The target was methylated-DNA--[protein]-cysteine S-methyltransferase.

Target sequence: MDYQAKLSAPFGILGIRCEDDALTGIDFLPLTHSAERASGPFAQTVCEQLARYFDKPDAQFSLALKYPATAYRQRVWQAISAIPCGQTRSYGELARQLNSGAQAVGQACGANPIPIIIPCHRVVGRAGLGGFMNSTGATTLDIKRWLLAHEGITG

Starting binder sequence: MLSDKEIRDIVDELFDDLFDYYYLLGDSKLVNEAYREAMNRLKGLDLEEALEIAEKIHNEQVDKIPDEEIREYLKKTAREVVEKIRQ

Computed backbone of the complex, before any changes:
Amino acid sequence: MDYQAKLSAPFGILGIRCEDDALTGIDFLPLTHSAERASGPFAQTVCEQLARYFDKPDAQFSLALKYPATAYRQRVWQAISAIPCGQTRSYGELARQLNSGAQAVGQACGANPIPIIIPCHRVVGRAGLGGFMNSTGATTLDIKRWLLAHEGITG
Amino acid sequence: MLSDKEIRDIVDELFDDLFDYYYLLGDSKLVNEAYREAMNRLKGLDLEEALEIAEKIHNEQVDKIPDEEIREYLKKTAREVVEKIRQ
């Protein structure tokens, strides 16, 4: 997989995929990867905006995005993008907003090609992740917890 | 009898935390199958029957999770939803 940057984040390494001055993907990479400098000015801009978000959670993103999506997935990702920093929605809440089902919302969340920027981490179960759910085997869950805590969401 | 929307709202709320668990892991096939089973089996039931059947289906899927603390947590949160809806 060819990345235009590999950015060090507080929880690991992000693989940044760009095409034609648009962000096409972000991958959470295994800890065996190392940071790599951006290969051009757009990838550098992506890295700078992500670094600002890691410094201050309410930092705004202003980036062209490009990804294949059905009309339905675009509606879901737009609704997710409207969730403000510091807030969450459940799968059922978004489903009702979209006149859809929670299963379809969940599938769209899992298909999100640009996590963090499209803030799928702000979609949580009704009870949240703050209970006794201390999974040690799920790096993705740890990242979600980090992002939520960074945004001031405890529990 | 429950409408299709009422059934969806019940199953969506009951399965909300289980969706969060499985979609974070990127392995959602089994929870999607359980969701569809619940959606189908609740047709024609009254509220109390629907809650009992939906919780059973949910918990059968939870029983496949290796981590006991996660199983217990997810069963607890589903039970809380059932009790909330009964009120």

All structures here were modelled, so every effect on binding is a prediction rather than a measurement.

## Design 1: position 19

Arginine in place of Phe19, in the binder's first helix, was predicted to diminish binding. The phenylalanine ring had rested against the target's Tyr91, Ala102 and Gln103, whereas the arginine could not be placed reliably. That patch probably suited an aromatic ring better than a flexible, charged chain. Phe19 was kept.

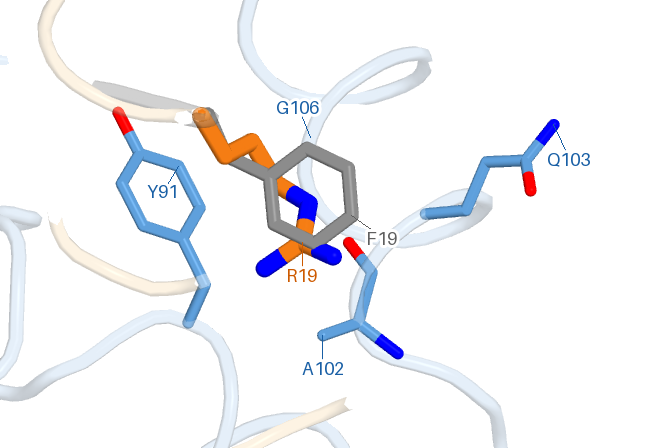
Arginine (orange) in place of binder Phe19 (gray), with target Tyr91, Ala102, Gln103 and Gly106 in blue. In every panel, a dashed line is a polar contact in that particular model; the description keeps to bonds found in a majority of the models.

## Design 2: position 13

Valine in place of Glu13, also in the first helix, left computed binding about the same. Both side chains only grazed the target's Arg126, which suggested that this position contributed little. The edit was not carried forward.

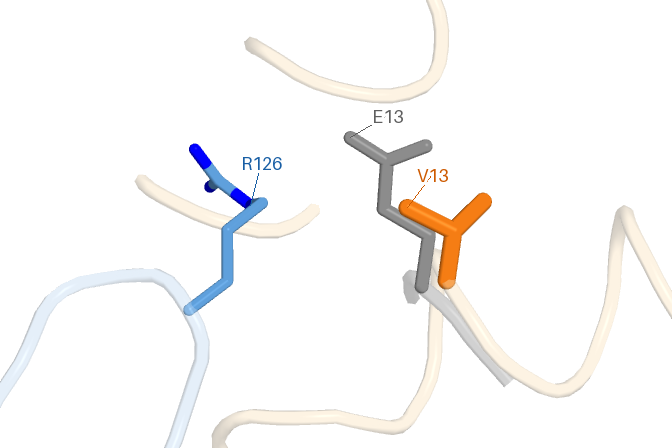
Valine in place of binder Glu13, shown with target Arg126.

## Design 3: position 24

With glutamine in place of Leu24, late in the first helix, predicted affinity was essentially unchanged. Like leucine, glutamine lay against the target's Leu141 and Lys144, and it added a backbone hydrogen bond to target Thr140. Elsewhere, binder Glu13 gained a salt bridge to target Arg126. These extra contacts brought no net benefit, and the starting binder remained the best design so far.

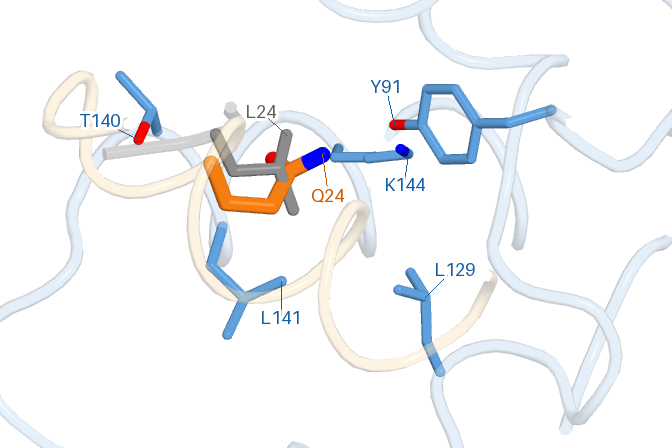
Glutamine in place of binder Leu24, with target Thr140, Leu141 and Lys144.

## Design 4: position 24

Threonine in place of Leu24 was predicted to boost binding. It kept leucine's contacts with the target's Leu141 and Lys144, added packing and a backbone hydrogen bond with target Thr140, and hydrogen-bonded to Lys144. Meanwhile, binder Thr77 and Val81 lost their contacts with target Arg126, and binder Lys84 came close to that like charge.

Glutamine had made the backbone bond without benefit, so the gain more likely came from threonine's short, hydroxyl-bearing side chain fitting against this target helix and engaging its lysine. This became the best design so far.

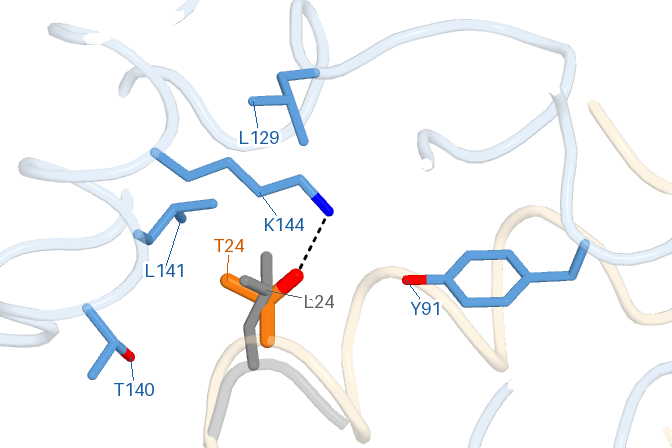
Threonine in place of binder Leu24, with target Thr140, Leu141 and Lys144.

## Design 5: positions 25 and 32

With glutamine in place of Leu25 and aspartate in place of Asn32, computed binding went up. In the first helix, residue 25 exchanged a contact with the target's Ala138 for one with its Leu141. In the second helix, Asn32 had hydrogen-bonded only to target Gln103, while Asp32 bonded to both Gln103 and Gln107.

A carboxylate can accept hydrogen bonds from two glutamine amides, a plausible source of the gain, although neither edit was tested alone. Both were carried forward with Thr24, even though binder Asp16 had lost its hydrogen bond to target Ser90.

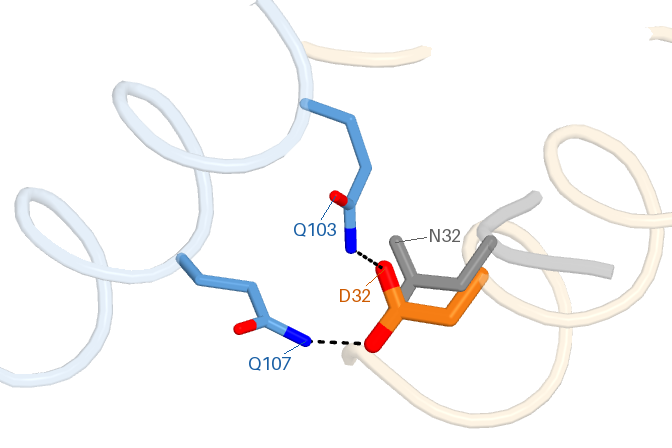
Aspartate in place of binder Asn32, with target Gln103 and Gln107.

## Design 6: positions 17 and 84

Threonine in place of Asp17, together with leucine in place of Lys84, made predicted affinity fall sharply. From the first helix, Asp17 had hydrogen-bonded to the backbone of Arg126 and Ala127 in a target loop. Threonine lost those bonds and touched target Leu129 instead. In the fourth helix, leucine removed a positive charge near target Arg126 but hardly reached that residue.

The lost loop bonds may have outweighed any relief from repulsion, though the two effects could not be separated. Neither edit was kept.

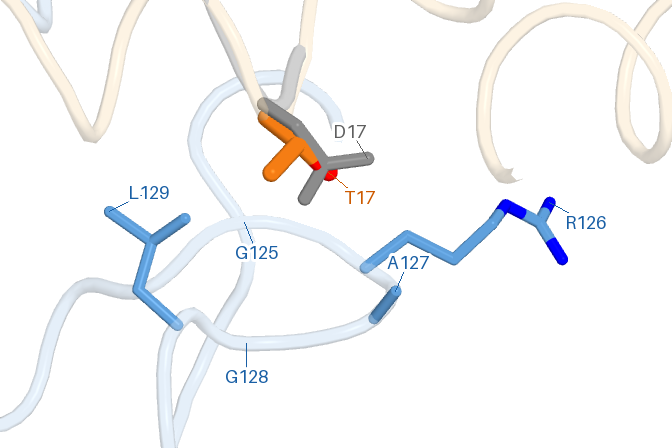
Threonine in place of binder Asp17, with the target stretch from Gly125 to Leu129.

## Design 7: positions 23 and 73

A design with histidine in place of Tyr23 and lysine in place of Tyr73 was far inferior by the score to the best design so far. Tyr23, in the first helix, had covered the target's Gln103, Gly106 and Gln107. Histidine gave up Gln103 while gaining a hydrogen bond to the Gly106 backbone. Tyr73, in the fourth helix, had lain against target Gly131 and Phe132 and bonded to the backbone of target Ala127 and Gly128, whereas lysine merely touched Ala127.

Glycines leave open surfaces that a broad ring can cover, so losing either tyrosine could have been costly. Both tyrosines stayed.

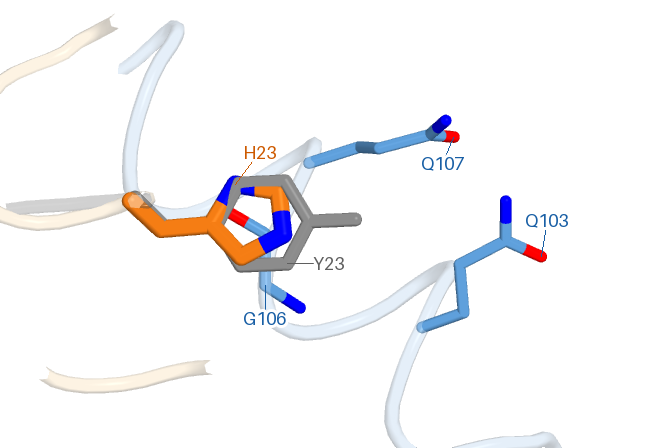
Histidine in place of binder Tyr23, with target Gln103, Gly106 and Gln107.

## Design 8: position 16

Lysine in place of Asp16, midway along the first helix, was expected to hurt binding badly. Aspartate had contacted the target's Gly125 and Arg126 and hydrogen-bonded to the Arg126 backbone. Lysine retained only the Gly125 contact, and neighbouring binder Asp17 lost its packing against the same loop. A lysine side chain cannot accept hydrogen bonds as a carboxylate does, and its charge was probably unwelcome beside an arginine. The edit was dropped.

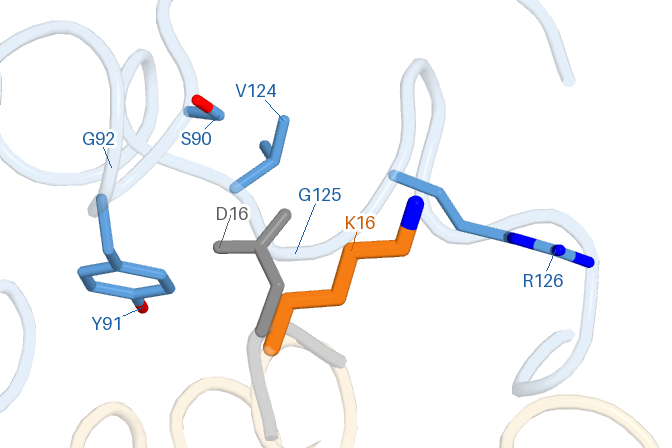
Lysine in place of binder Asp16, with target Ser90, Tyr91, Gly125 and Arg126.

## Design 9: position 17

With histidine in place of Asp17, computed binding went down steeply. Aspartate's hydrogen bonds to the backbone of target Arg126 and Ala127 gave way to simple packing against Arg126. The whole binder shifted, and its Thr24 lost the backbone bond to target Thr140. This single edit suggested that a small, negatively charged side chain at position 17 helped seat the first helix against the loop. Asp17 was retained.

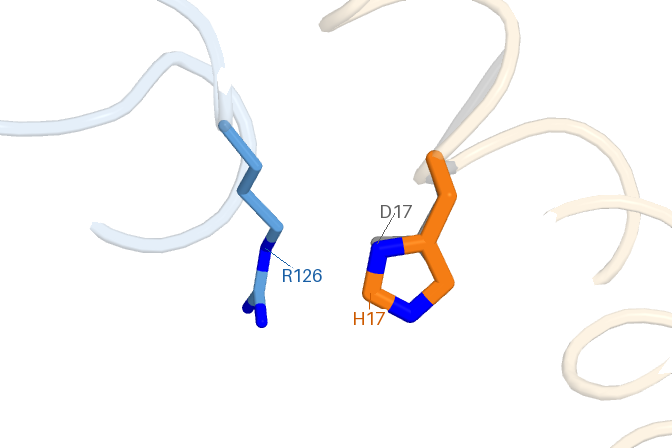
Histidine in place of binder Asp17 near target Arg126, with the old binder laid onto the new pose.

## Design 10: position 20

Tyrosine in place of Asp20, in the first helix, was predicted to diminish binding greatly. Aspartate had hydrogen-bonded to the target's Tyr91 and the backbone of its Gly125, and formed a salt bridge with its Lys144. Tyrosine touched more of the target, reaching Leu129 and Phe132, but made none of those polar interactions. Binder Thr24 also lost its hold on target Lys144.

Broader packing apparently could not replace a carboxylate that tied three separate parts of the target together. Asp20 stayed.

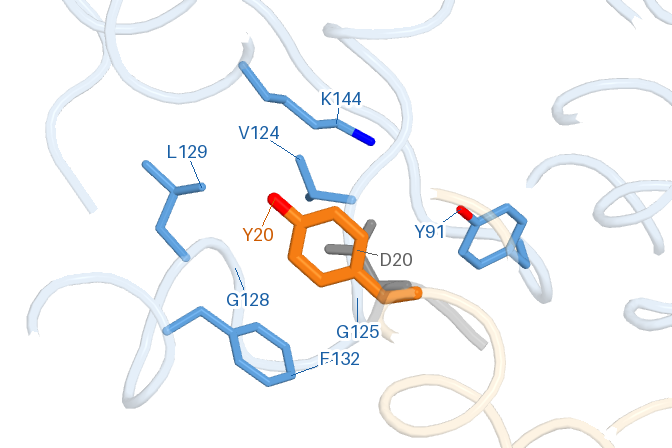
Tyrosine in place of binder Asp20, with target Tyr91, Gly125, Leu129, Phe132 and Lys144.

## Design 11: position 16

With glutamate in place of Asp16, predicted affinity rose. Glutamate still lay against the target's Gly125 and Arg126, but traded aspartate's bond to the Arg126 backbone for hydrogen bonds to target Ser90 and the backbone of Tyr91 and Gly92. It also packed against that tyrosine. Binder Asp17 lost some of its loop contacts, while binder Val81 regained contact with target Arg126.

Asp16 had made similar bonds in the starting binder, so the extra methylene probably let the carboxylate reach that site again. Given the lysine result, length seemed useful only with a suitable end group. This became the best design so far.

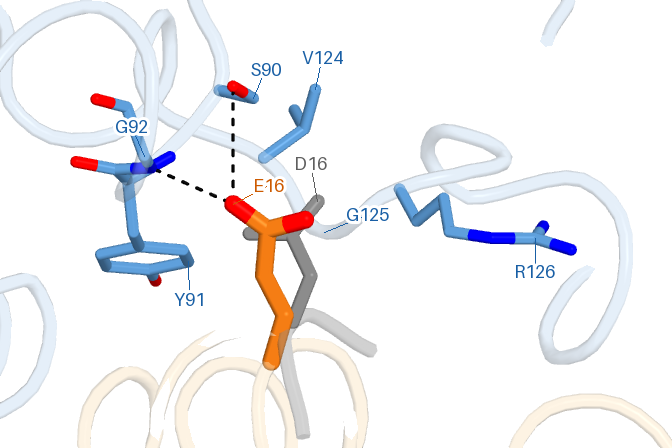
Glutamate in place of binder Asp16, with target Ser90, Tyr91, Gly92, Gly125 and Arg126.

## Design 12: position 67

Asparagine in place of Asp67, in a binder loop, was about level by the score. Aspartate had only brushed the target's Ser135 and Thr136, and asparagine formed a hydrogen bond to the backbone of target Asn134. A bond between loops at the edge of an interface may do little more than replace one to water. The edit was not adopted.

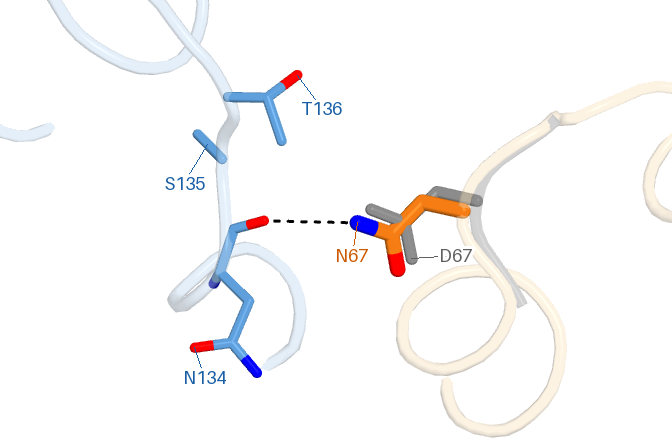
Asparagine in place of binder Asp67, with target Asn134, Ser135 and Thr136.

## Design 13: positions 21 and 23

Isoleucine in place of Tyr21 and asparagine in place of Tyr23, both in the first helix, were together expected to hurt binding severely. Tyr21 had spanned the target's Phe132 and Leu141, but isoleucine reached only Phe132. Asn23 kept contact with target Gly106 and bonded to its backbone, yet lost target Gln107. Both smaller side chains covered less of the target, a likely cause that could not be assigned to either alone. Neither was carried forward.

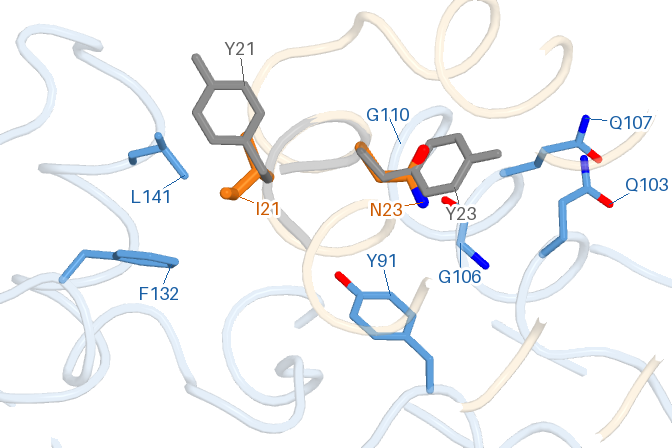
Isoleucine in place of binder Tyr21 and asparagine in place of binder Tyr23, with target Gly106, Gln107, Phe132 and Leu141.

## Design 14: position 23

With histidine in place of Tyr23 as the only edit, predicted affinity fell a long way. Tyrosine had rested on the target's Gly106 and Gln107, whereas histidine scarcely reached its Gly106 and Gly110. Binder Gln25 and Val81 also lost their target contacts.

The larger ring seemed necessary to cover this target helix. The edits at position 23 might therefore explain much of the loss in designs 7 and 13, though that did not show their partner edits to be harmless. Tyr23 was kept.

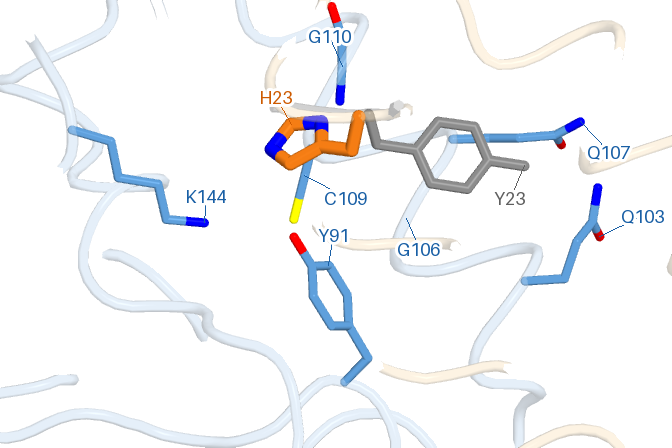
Histidine in place of binder Tyr23, with target Gly106, Gln107 and Gly110.

## Design 15: positions 16 and 35

Aspartate in place of Glu16, with glutamate in place of Tyr35, sent computed binding far down. The shorter Asp16 bonded to the backbone of target Tyr91 and Arg126 but lost the bonds to target Ser90 and Gly92. In the second helix, Glu35 touched target Gln103, as tyrosine had.

Undoing the edit of design 11 presumably accounted for part of the drop. Its size hinted that losing the Tyr35 ring mattered too, although the contacts did not show why. Both edits were discarded.

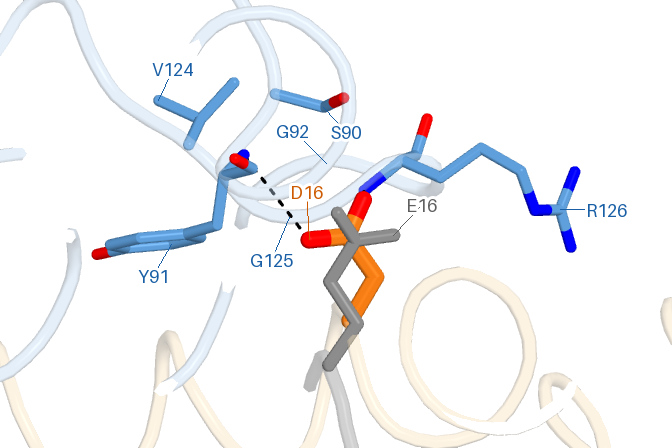
Aspartate in place of binder Glu16, with target Ser90, Tyr91, Gly92, Gly125 and Arg126.

## What the predictions favored

Design 11 was the best overall, with a confidently modelled interface and predicted affinity far above that of the starting binder. It differed from the start by Glu16, Thr24, Gln25 and Asp32.

Final binder sequence: MLSDKEIRDIVDELFEDLFDYYYTQGDSKLVDEAYREAMNRLKGLDLEEALEIAEKIHNEQVDKIPDEEIREYLKKTAREVVEKIRQ

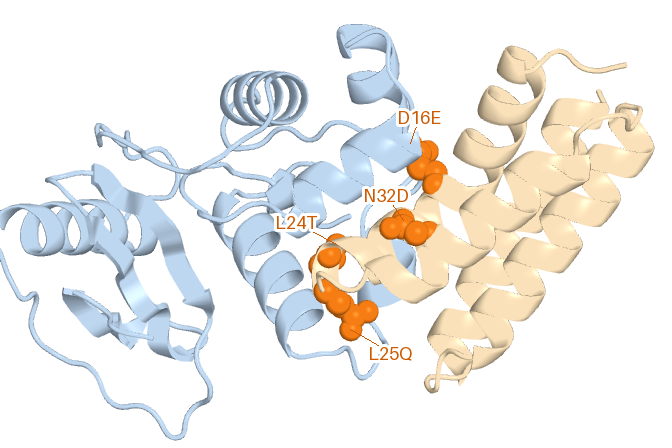
The final complex, with the target in pale blue, the binder in pale orange and the side chains that differ from the start as orange spheres.

The binder's first helix carried most of the interface, and the predictions favored three carboxylates along it. Glu16 reached the target's Ser90 to Gly92, Asp17 held the backbone of target Arg126, and Asp20 linked target Tyr91, Gly125 and Lys144. Beside them, the predictions favored large aromatic rings, with Phe19 against target Ala102 and Gln103 and Tyr23 over target Gly106 and Gln107. At position 24, near target Lys144, the small, polar threonine was preferred to leucine or glutamine.

Binder Gln25 and Asp32 were favored as a pair. Its Tyr21, Tyr35 and Tyr73 looked worth keeping, though each was changed only alongside another residue, while the edits at peripheral positions 13 and 67 made little difference.

The predictions argued against a positive charge at binder position 16 or 19, a ring replacing the aspartate at 17 or 20, and a smaller side chain at 23. Added contacts alone were a poor guide: extra packing did not make up for lost carboxylate bonds, and a new hydrogen bond did not rescue designs that had lost aromatic coverage.